# Designing a minibinder against an antitoxin domain protein

The target is the antitoxin Xre/MbcA/ParS-like toxin-binding domain-containing protein from Terriglobales.

Target sequence: MLATSTFASADPALFNPQSGRLDASRIASEIQLPVSTIAEAIGKKAPSVRKHPDASSLQPELRRVYRIWVAIVELYAGNKKSARIFLNAPNKHLENQAPVEFIEGGDLKPLEALVEAMTTRQPA

Starting binder sequence: SREEKERVIRERVERARAQGGELAAGLLARYGLEVYDAVKDAKSPEEVAAKALAQLPPMSPEEVRRLI

In silico complex, binder last:
Amino acid sequence: MLATSTFASADPALFNPQSGRLDASRIASEIQLPVSTIAEAIGKKAPSVRKHPDASSLQPELRRVYRIWVAIVELYAGNKKSARIFLNAPNKHLENQAPVEFIEGGDLKPLEALVEAMTTRQPA
Amino acid sequence: SREEKERVIRERVERARAQGGELAAGLLARYGLEVYDAVKDAKSPEEVAAKALAQLPPMSPEEVRRLI
């Protein structure tokens, strides 16, 4: 299955074109983080993720990372350079830590809450 | 001083627009004082926008696009 538009502004480069599933190595490359960091974010061991980056078992957690990425890219009207800078900039709503620190720590919930606030209707 | 910051902000708005950085320009025009320290060393419109949004209350993509 090819990438779908159900995740607003879908990023086809993040999917394995043969399987149609999200690919952890492609996500790592796109965000510019090591595969080991993505593996930690999703609670898996890096060698296993490198060997089977589009495995079905990874998909629930990879979708979490994907949604975070797509939401940030959409905030910047598709500008991935800005999105990467945002991921590395201290954020007031994340206790002045960069979003990447939460990915590296395998604790996606604060970052998910931030992007959820950004995607809900009306400003807080 | 606040007046000096406001003058710097106006200059940066014009520079961002000249570079095609409409989001950066809009953020600076509306929130420049609030994000002044966060963006003062930014060297590109992309960096300005990203660092400004990291310091502001969460905005929806629609709200961000209205600044463009």
């Amino acid at each position: 299955m090819l990438a779908t538009s159900t995740f607003a502004s879908a990023d086809p480069a993040l999917f394995n074109p043969q399987s149609g599933r999200l690919d952890a190595s492609r996500i790592a490359s796109e965000i510019q983080l090591p595969v080991s960091t993505i593996a930690e974010a999703i609670g898996k061991k890096a060698p296993s993720v490198r060997k089977h980056p589009d495995a079905s078992s990874l998909q629930p957690e990879l979708r979490r990372v994907y949604r975070i990425w797509v939401a940030i890219v959409e905030l910047y009207a598709g500008n991935k350079k800005s999105a990467r800078i945002f991921l590395n900039a201290p954020n007031k709503h994340l206790e002045n830590q960069a979003p990447v620190e939460f990915i590296e720590g395998g604790d996606l919930k604060p970052l998910e809450a931030l992007v959820e606030a950004m995607t809900t209707r009306q400003p807080a | 001083s606040r007046e000096e910051k406001e003058r710097v902000i106006r200059e940066r708005v014009e520079r961002a627009r000249a570079q095609g950085g409409e989001l950066a320009a809009g953020l600076l025009a509306r929130y420049g004082l609030e994000v002044y320290d966060a963006v003062k060393d930014a060297k590109s419109p992309e960096e300005v926008a990203a660092k400004a949004l990291a310091q502001l209350p969460p905005m929806s993509p629609e709200e961000v696009r209205r600044l463009i």

All structures here are computed rather than measured, so every effect on binding is a prediction.

## 1. Leu53Phe and Pro61Ser

For Leu53Phe with Pro61Ser, computed binding is weaker than for the template, meaning the best design so far. In the template, binder Leu53 in helix 3 rests against target Leu75 and Tyr76, and binder Pro61 in helix 4 meets target Glu74. A rigid ring may fit less well than leucine, but the candidate cannot be placed reliably on the target, and either replacement could be responsible. The starting design remains the template.

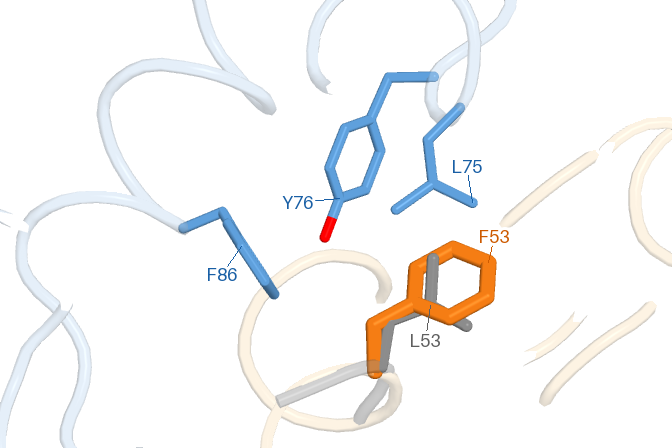
Leu53Phe, with the old side chain in gray, the new one in orange, and target Leu75, Tyr76 and Phe86 in blue. Throughout, dashed lines are the polar contacts of just the one model drawn; the text follows the consensus of the predictions, so the two can differ.

## 2. Leu53Tyr, Ala54Met and Pro58Met

In the model, Leu53Tyr, Ala54Met and Pro58Met make the binder less sticky toward the target. Binder Ala54 sits against target Phe86 and Asn91 and shares a backbone hydrogen bond with Lys92. In the binder's following loop, Pro58 contacts target His93, Leu114 and Ala117. All three replacements add bulk, so crowding is plausible, although the new contacts are uncertain. None is kept.

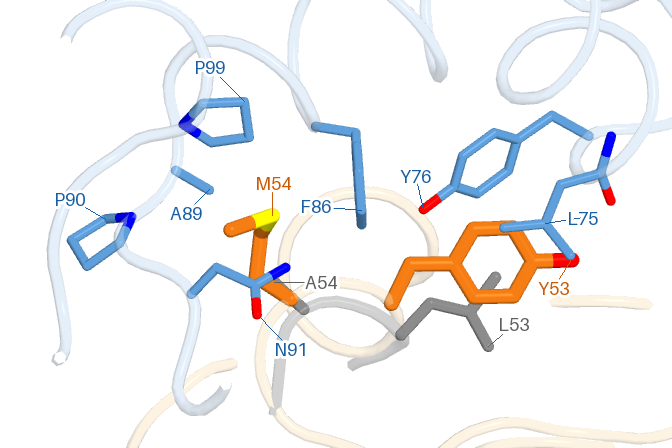
Ala54Met and Leu53Tyr, overlaid on the template's pose near target Leu75, Tyr76, Phe86 and Asn91.

## 3. Pro57Phe, Ser60Asp and Arg65Leu

With Pro57Phe, Ser60Asp and Arg65Leu, predicted association is disfavored relative to the template, which stays. The original residues only graze the target: Pro57 at His93, Ser60 at Leu75 and Met118, and Arg65 at Glu74. Losing proline may loosen the loop, and aspartate may dislike its nonpolar neighbors, but there is no dependable bound structure to check either idea.

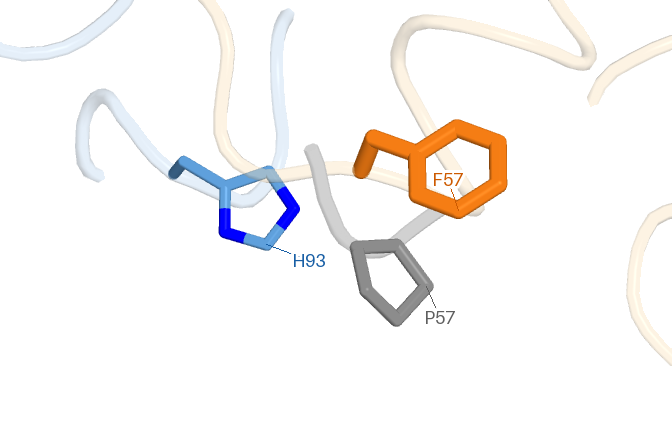
Pro57Phe, overlaid on the template's pose beside target His93.

## 4. Glu22Thr

The call for Glu22Thr is that predicted binding goes up. Neither side chain at this helix 2 position keeps a steady hold on the target, and elsewhere binder Glu63 loses its packing against target Pro123. The contacts do not explain the gain. This candidate becomes the template.

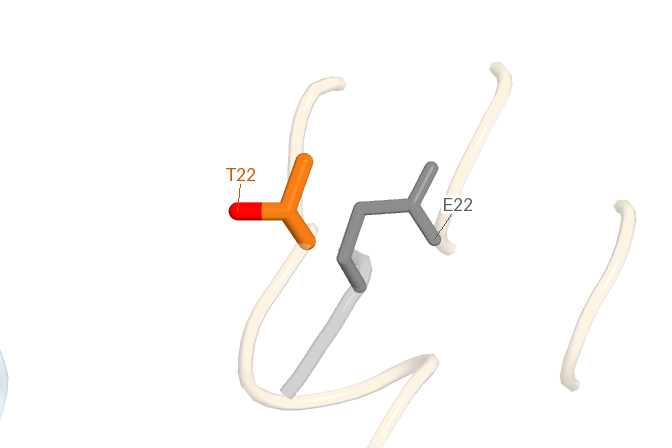
Glu22Thr, with no target residue near enough to draw.

## 5. Ala50Met and Gln55Tyr

The modelled effect of Ala50Met with Gln55Tyr is unfavorable for binding. Binder Ala50 nestles among target Ser82, Ile85 and Phe86 while its backbone hydrogen-bonds to Tyr76. Binder Gln55 only brushes target Pro90 and Lys92. Methionine may be too long for alanine's space, though the candidate's placement is uncertain and tyrosine could also contribute. Both are dropped.

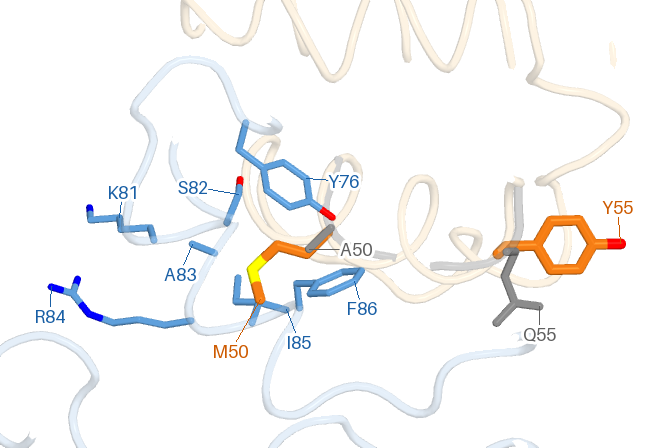
Ala50Met and Gln55Tyr, overlaid on the template's pose, with target residues including Tyr76, Ser82, Ile85 and Phe86.

## 6. Ala54His and Met59Glu

With Ala54His and Met59Glu, predicted binding moves sharply downward, so the template stands. Histidine brings a ring where alanine fits against target Phe86 and Asn91. Glutamate brings a charge where the binder's loop skims the nonpolar Leu75 and Met118 of the target. Either mismatch could matter, but the model settles on no clear arrangement.

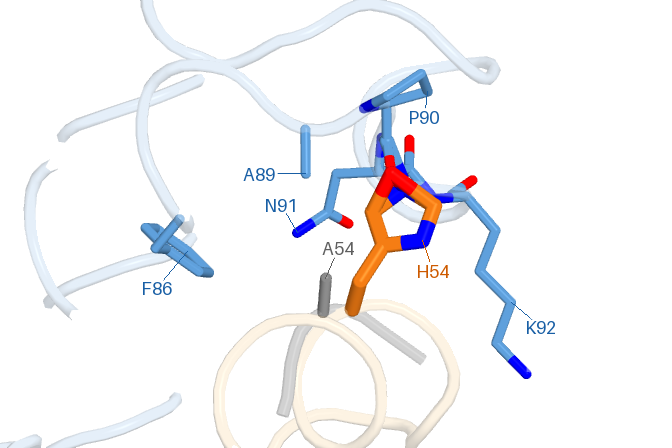
Ala54His among target Phe86, Ala89, Pro90, Asn91 and Lys92.

## 7. Glu63Asn and Arg66Tyr

Weaker binding is computed for Glu63Asn with Arg66Tyr, and neither is kept. Both original residues lie in helix 4 and touch target Gln122 only lightly. The replacements remove charges from the helix, but with the new contacts unresolved, the cause of the loss is unclear.

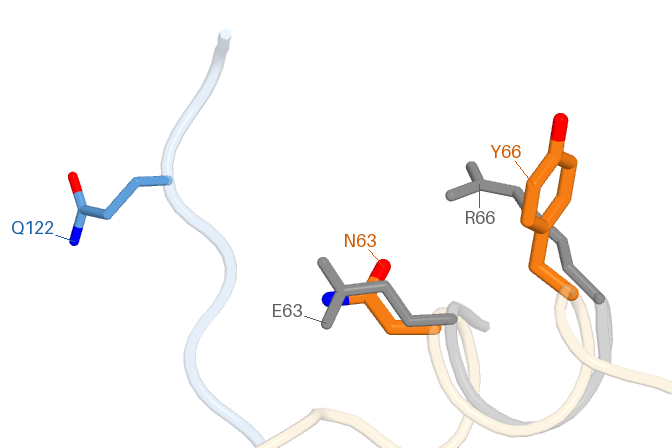
Glu63Asn and Arg66Tyr near target Gln122.

## 8. Leu53Met, Ala54Gly and Met59Phe

Leu53Met, Ala54Gly and Met59Phe are predicted to render the binder less sticky. Together they alter the surface facing target Leu75, Tyr76, Phe86, Asn91 and Met118. Glycine gives up a packing methyl group and tends to destabilize helices, but no trustworthy complex emerges, and the three effects cannot be separated. The template is unchanged.

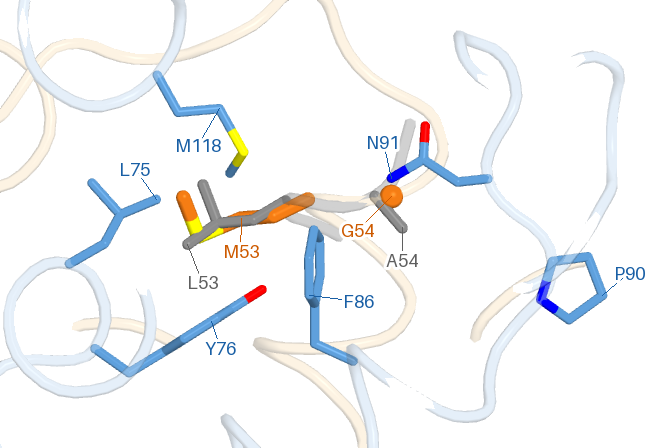
Ala54Gly and Leu53Met, with target residues including Leu75, Tyr76, Phe86 and Asn91.

## 9. Gln55Asn and Arg65Leu

For the binder carrying Gln55Asn and Arg65Leu, modelled association is strongly disfavored. In the template, Gln55 lies at the edge of target Pro90 and Lys92, and binder Arg65 has no lasting target partner. Such faint contacts do not explain so large a loss, and the candidate's own are uncertain. It is set aside.

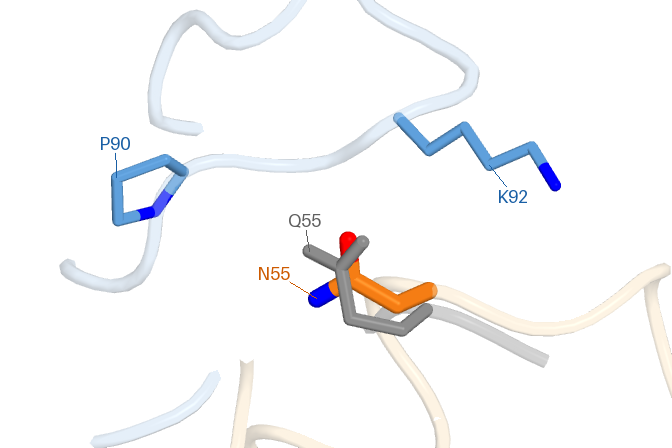
Gln55Asn beside target Pro90 and Lys92.

## 10. Gln55Asp and Pro61Gln

For Gln55Asp with Pro61Gln, the prediction is that binding falls steeply, so both are discarded. Aspartate makes binder position 55 shorter and negative. Binder Pro61 lightly touches target Glu74, Leu75 and Met118, and its rigid ring may help position the start of helix 4. Without a reliable bound geometry, neither replacement can be singled out.

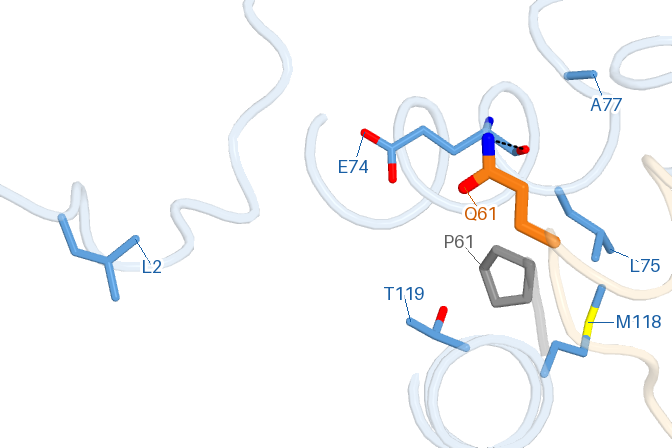
Pro61Gln, with target residues including Glu74, Leu75 and Met118.

## 11. Leu56Tyr and Arg65Leu

The expected effect of Leu56Tyr with Arg65Leu is very unfavorable for binding, and the template holds. Binder Leu56 hydrogen-bonds through its backbone to target His93. Tyrosine could make the same bond, but its ring might shift the loop; the model leaves this unresolved. Arg65Leu has now appeared in three poorer candidates, which makes it suspect, although it is never alone in them.

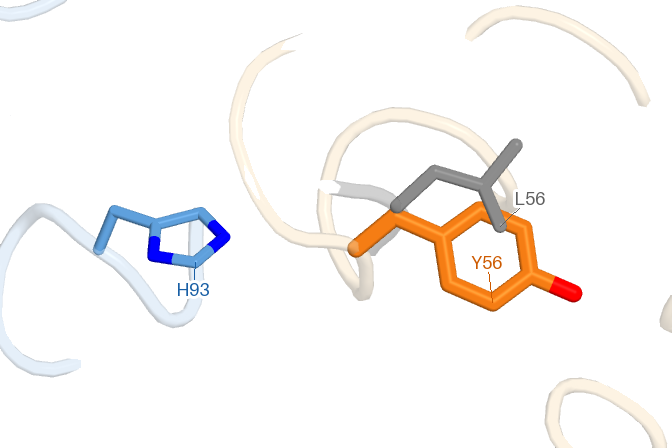
Leu56Tyr next to target His93.

## 12. Ala49Met and Ala54Gln

For Ala49Met with Ala54Gln, the direction of predicted binding is steeply downward, and neither is retained. Binder Ala49 lies against target Tyr76, and binder Ala54 against target Phe86 and Asn91. Where the longer side chains would sit is uncertain. Every candidate that enlarges position 54 has fared worse, suggesting little spare room beneath helix 3.

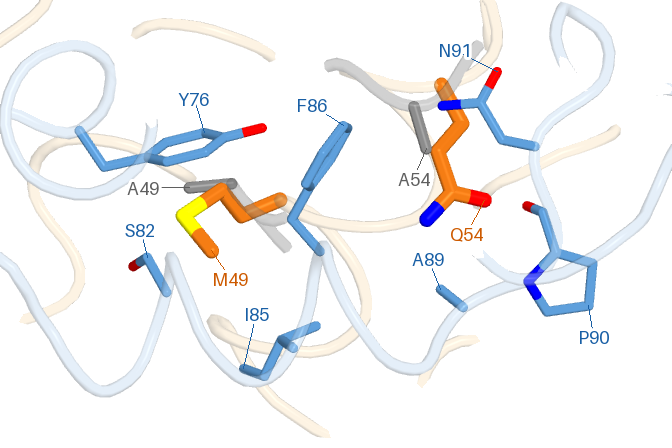
Ala54Gln and Ala49Met, with target residues including Tyr76, Phe86 and Asn91.

## 13. Ala50Gly and Met59Phe

Much tighter binding is computed for Ala50Gly with Met59Phe. Gly50 gives up alanine's packing against target Ser82, Ile85 and Phe86 but keeps the backbone hydrogen bond to target Tyr76, and binder Ala49 gains one to the same tyrosine. Phe59, like methionine, only skims target Leu75 and Met118.

Removing a methyl group may let helix 3 settle closer, which would also fit the poorer result with Met50. Neither replacement is tested alone, so the credit belongs to the pair. Both enter the template.

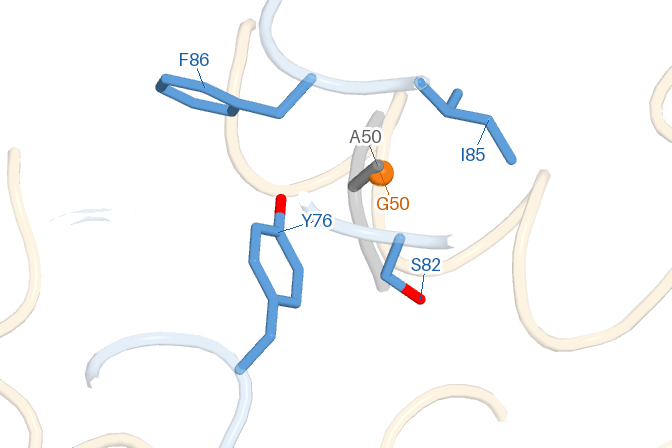
Ala50Gly facing target Tyr76, Ser82, Ile85 and Phe86.

## 14. Ser60Tyr

In the model, Ser60Tyr makes the binder far less sticky. Serine in this loop scarcely reaches target Leu75 and Met118, whereas tyrosine lies against target Thr120, Arg121 and Gln122. More contact is not necessarily better. Serine just before a helix often caps it, so tyrosine may unsettle helix 4, or it may crowd the target's tail. Ser60 stays.

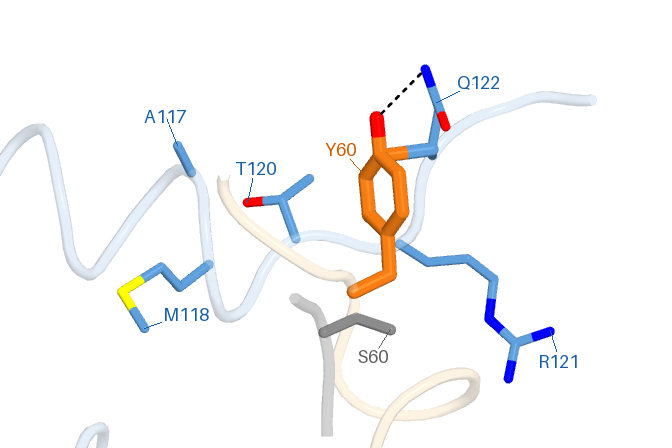
Ser60Tyr with target Ala117, Met118, Thr120, Arg121 and Gln122.

## 15. Ala54Gly

With Ala54Gly, predicted association is on par with the template. Glycine keeps the backbone hydrogen bond to target Lys92 but loses the packing against Phe86 and Asn91, and binder Pro58 loses target Ala117. The methyl group thus seems dispensable here. With no gain, the template keeps Ala54.

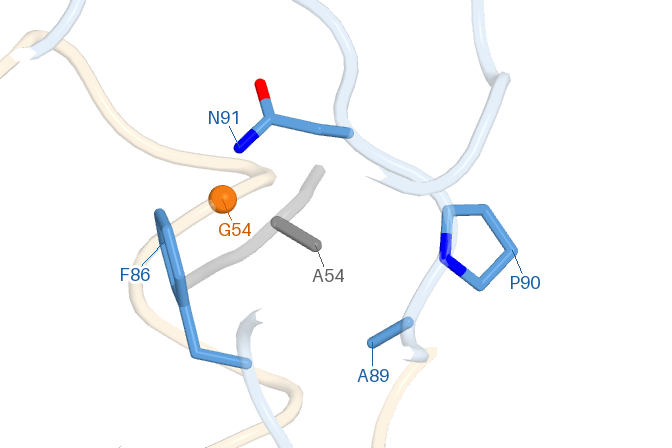
Ala54Gly beside target Phe86, Ala89, Pro90 and Asn91.

## 16. Thr22Glu and Ala54Gly

The call for Thr22Glu with Ala54Gly is that modelled binding rises. The contacts change as in candidate 15, and the restored Glu22 has no steady target partner. Since Ala54Gly alone is neutral, the reversion appears to help in this setting, even though the opposite replacement helped earlier. The contacts do not explain this dependence on context. Both replacements are carried forward.

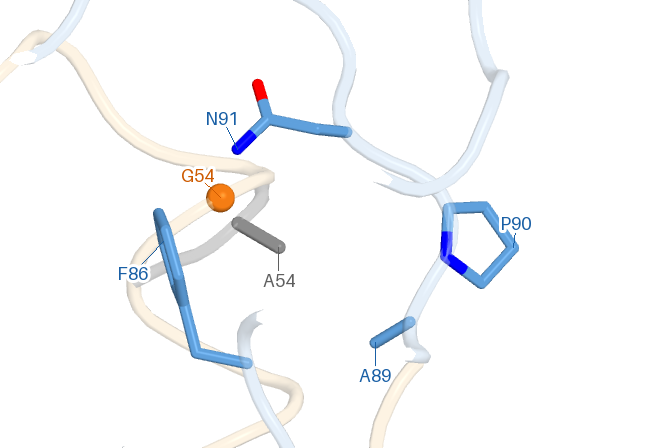
Ala54Gly in this candidate, with target Phe86, Ala89, Pro90 and Asn91.

## 17. Gln19Glu and Leu53Met

The predicted effect of Gln19Glu with Leu53Met is neutral for binding. Binder position 19, in helix 1, has no stable target contact before or after. Met53 retains leucine's contacts with target Leu75 and Tyr76 and also reaches Phe86, without a net benefit. The template is unchanged.

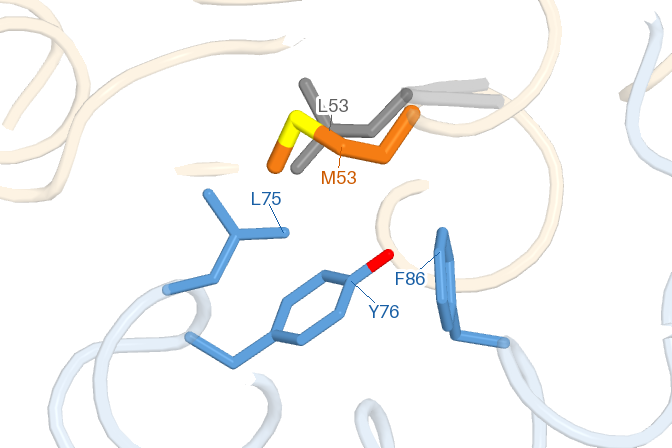
Leu53Met against target Leu75, Tyr76 and Phe86.

## 18. Leu53Met

With Leu53Met alone, computed binding shows no clear shift. Methionine again reaches target Phe86, while binder Gly50 loses its backbone hydrogen bond to target Tyr76, so gain and loss may cancel. The patch appears to accept a flexible nonpolar chain as readily as leucine. The template keeps Leu53.

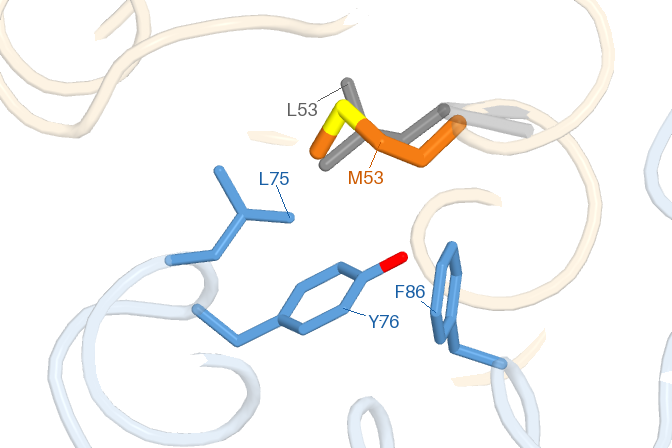
Leu53Met as a single replacement, with target Leu75, Tyr76 and Phe86.

## 19. Gly26Ala, Tyr31Phe and Leu53Met

Tighter binding is computed for Gly26Ala, Tyr31Phe and Leu53Met together. Met53 spans target Leu75, Tyr76 and Phe86, and binder Lys51 gains contact with target Ala89. Binder Gly50 loses its hydrogen bond to target Tyr76, while binder Pro58 loses packing against target His93 and a backbone hydrogen bond to Arg121.

Because Leu53Met alone is neutral, one or both helix 2 replacements probably contribute, although neither steadily contacts the target. Alanine may stiffen that helix, and phenylalanine may improve the binder's internal packing. All three are kept.

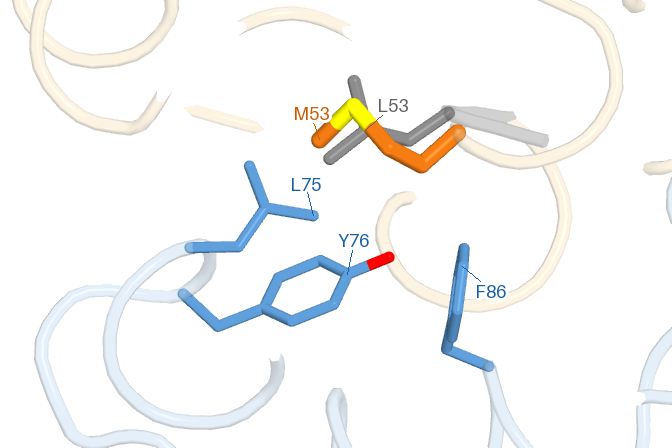
Leu53Met in this candidate, beside target Leu75, Tyr76 and Phe86.

## The resulting design and the target's preferences

Candidate 19 is the best overall, with a confidently modelled interface and far better predicted binding than the start. It carries Gly26Ala, Tyr31Phe, Ala50Gly, Leu53Met, Ala54Gly and Met59Phe.

Final binder sequence: SREEKERVIRERVERARAQGGELAAALLARFGLEVYDAVKDAKSPEEVAGKAMGQLPPFSPEEVRRLI

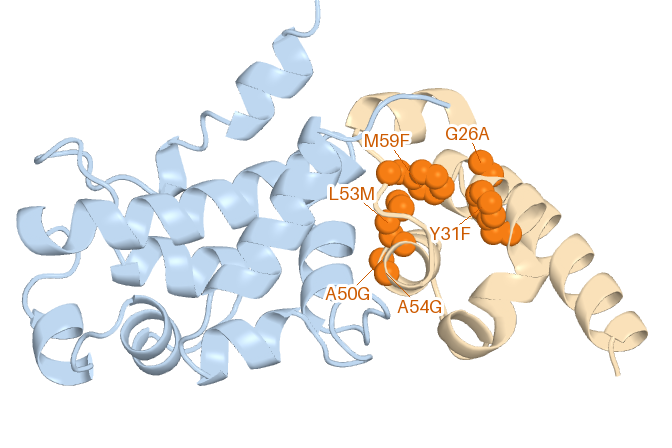
The whole final complex, with the target in pale blue, the binder in pale orange, and side chains that differ from the start as orange spheres.

The predictions favor a helix 3 that presents small residues to the target: alanine at 49, glycine at 50, and glycine or alanine at 54. The binder's backbone does much of the hydrogen bonding, with Glu46, Ala49, Gly54 and Leu56 reaching target Ser82, Tyr76, Lys92 and His93, respectively. Binder Gln55 adds bonds to target Pro90 and Lys92.

They also favor nonpolar cover for target Leu75 and Tyr76, supplied by methionine or leucine at binder position 53 and supported by Leu23, Pro61 and Val64. Around this center, binder Glu47, Lys51 and Pro58 meet target Ile85, Ala89 and Ala117, respectively, and the binder's acidic Glu63 forms a salt bridge with target Arg121.

The predictions argue most directly against tyrosine at binder position 60. Bulk at 49, 50 or 54, aromatic rings at 53, and replacements of Gln55, Pro61 or Arg65 also look unfavorable, though only on the evidence of combined changes. Context matters as well: the three replacements of the poorer candidate 8 all appear in the best design, where they are favored in the company of Gly50 and an altered helix 2.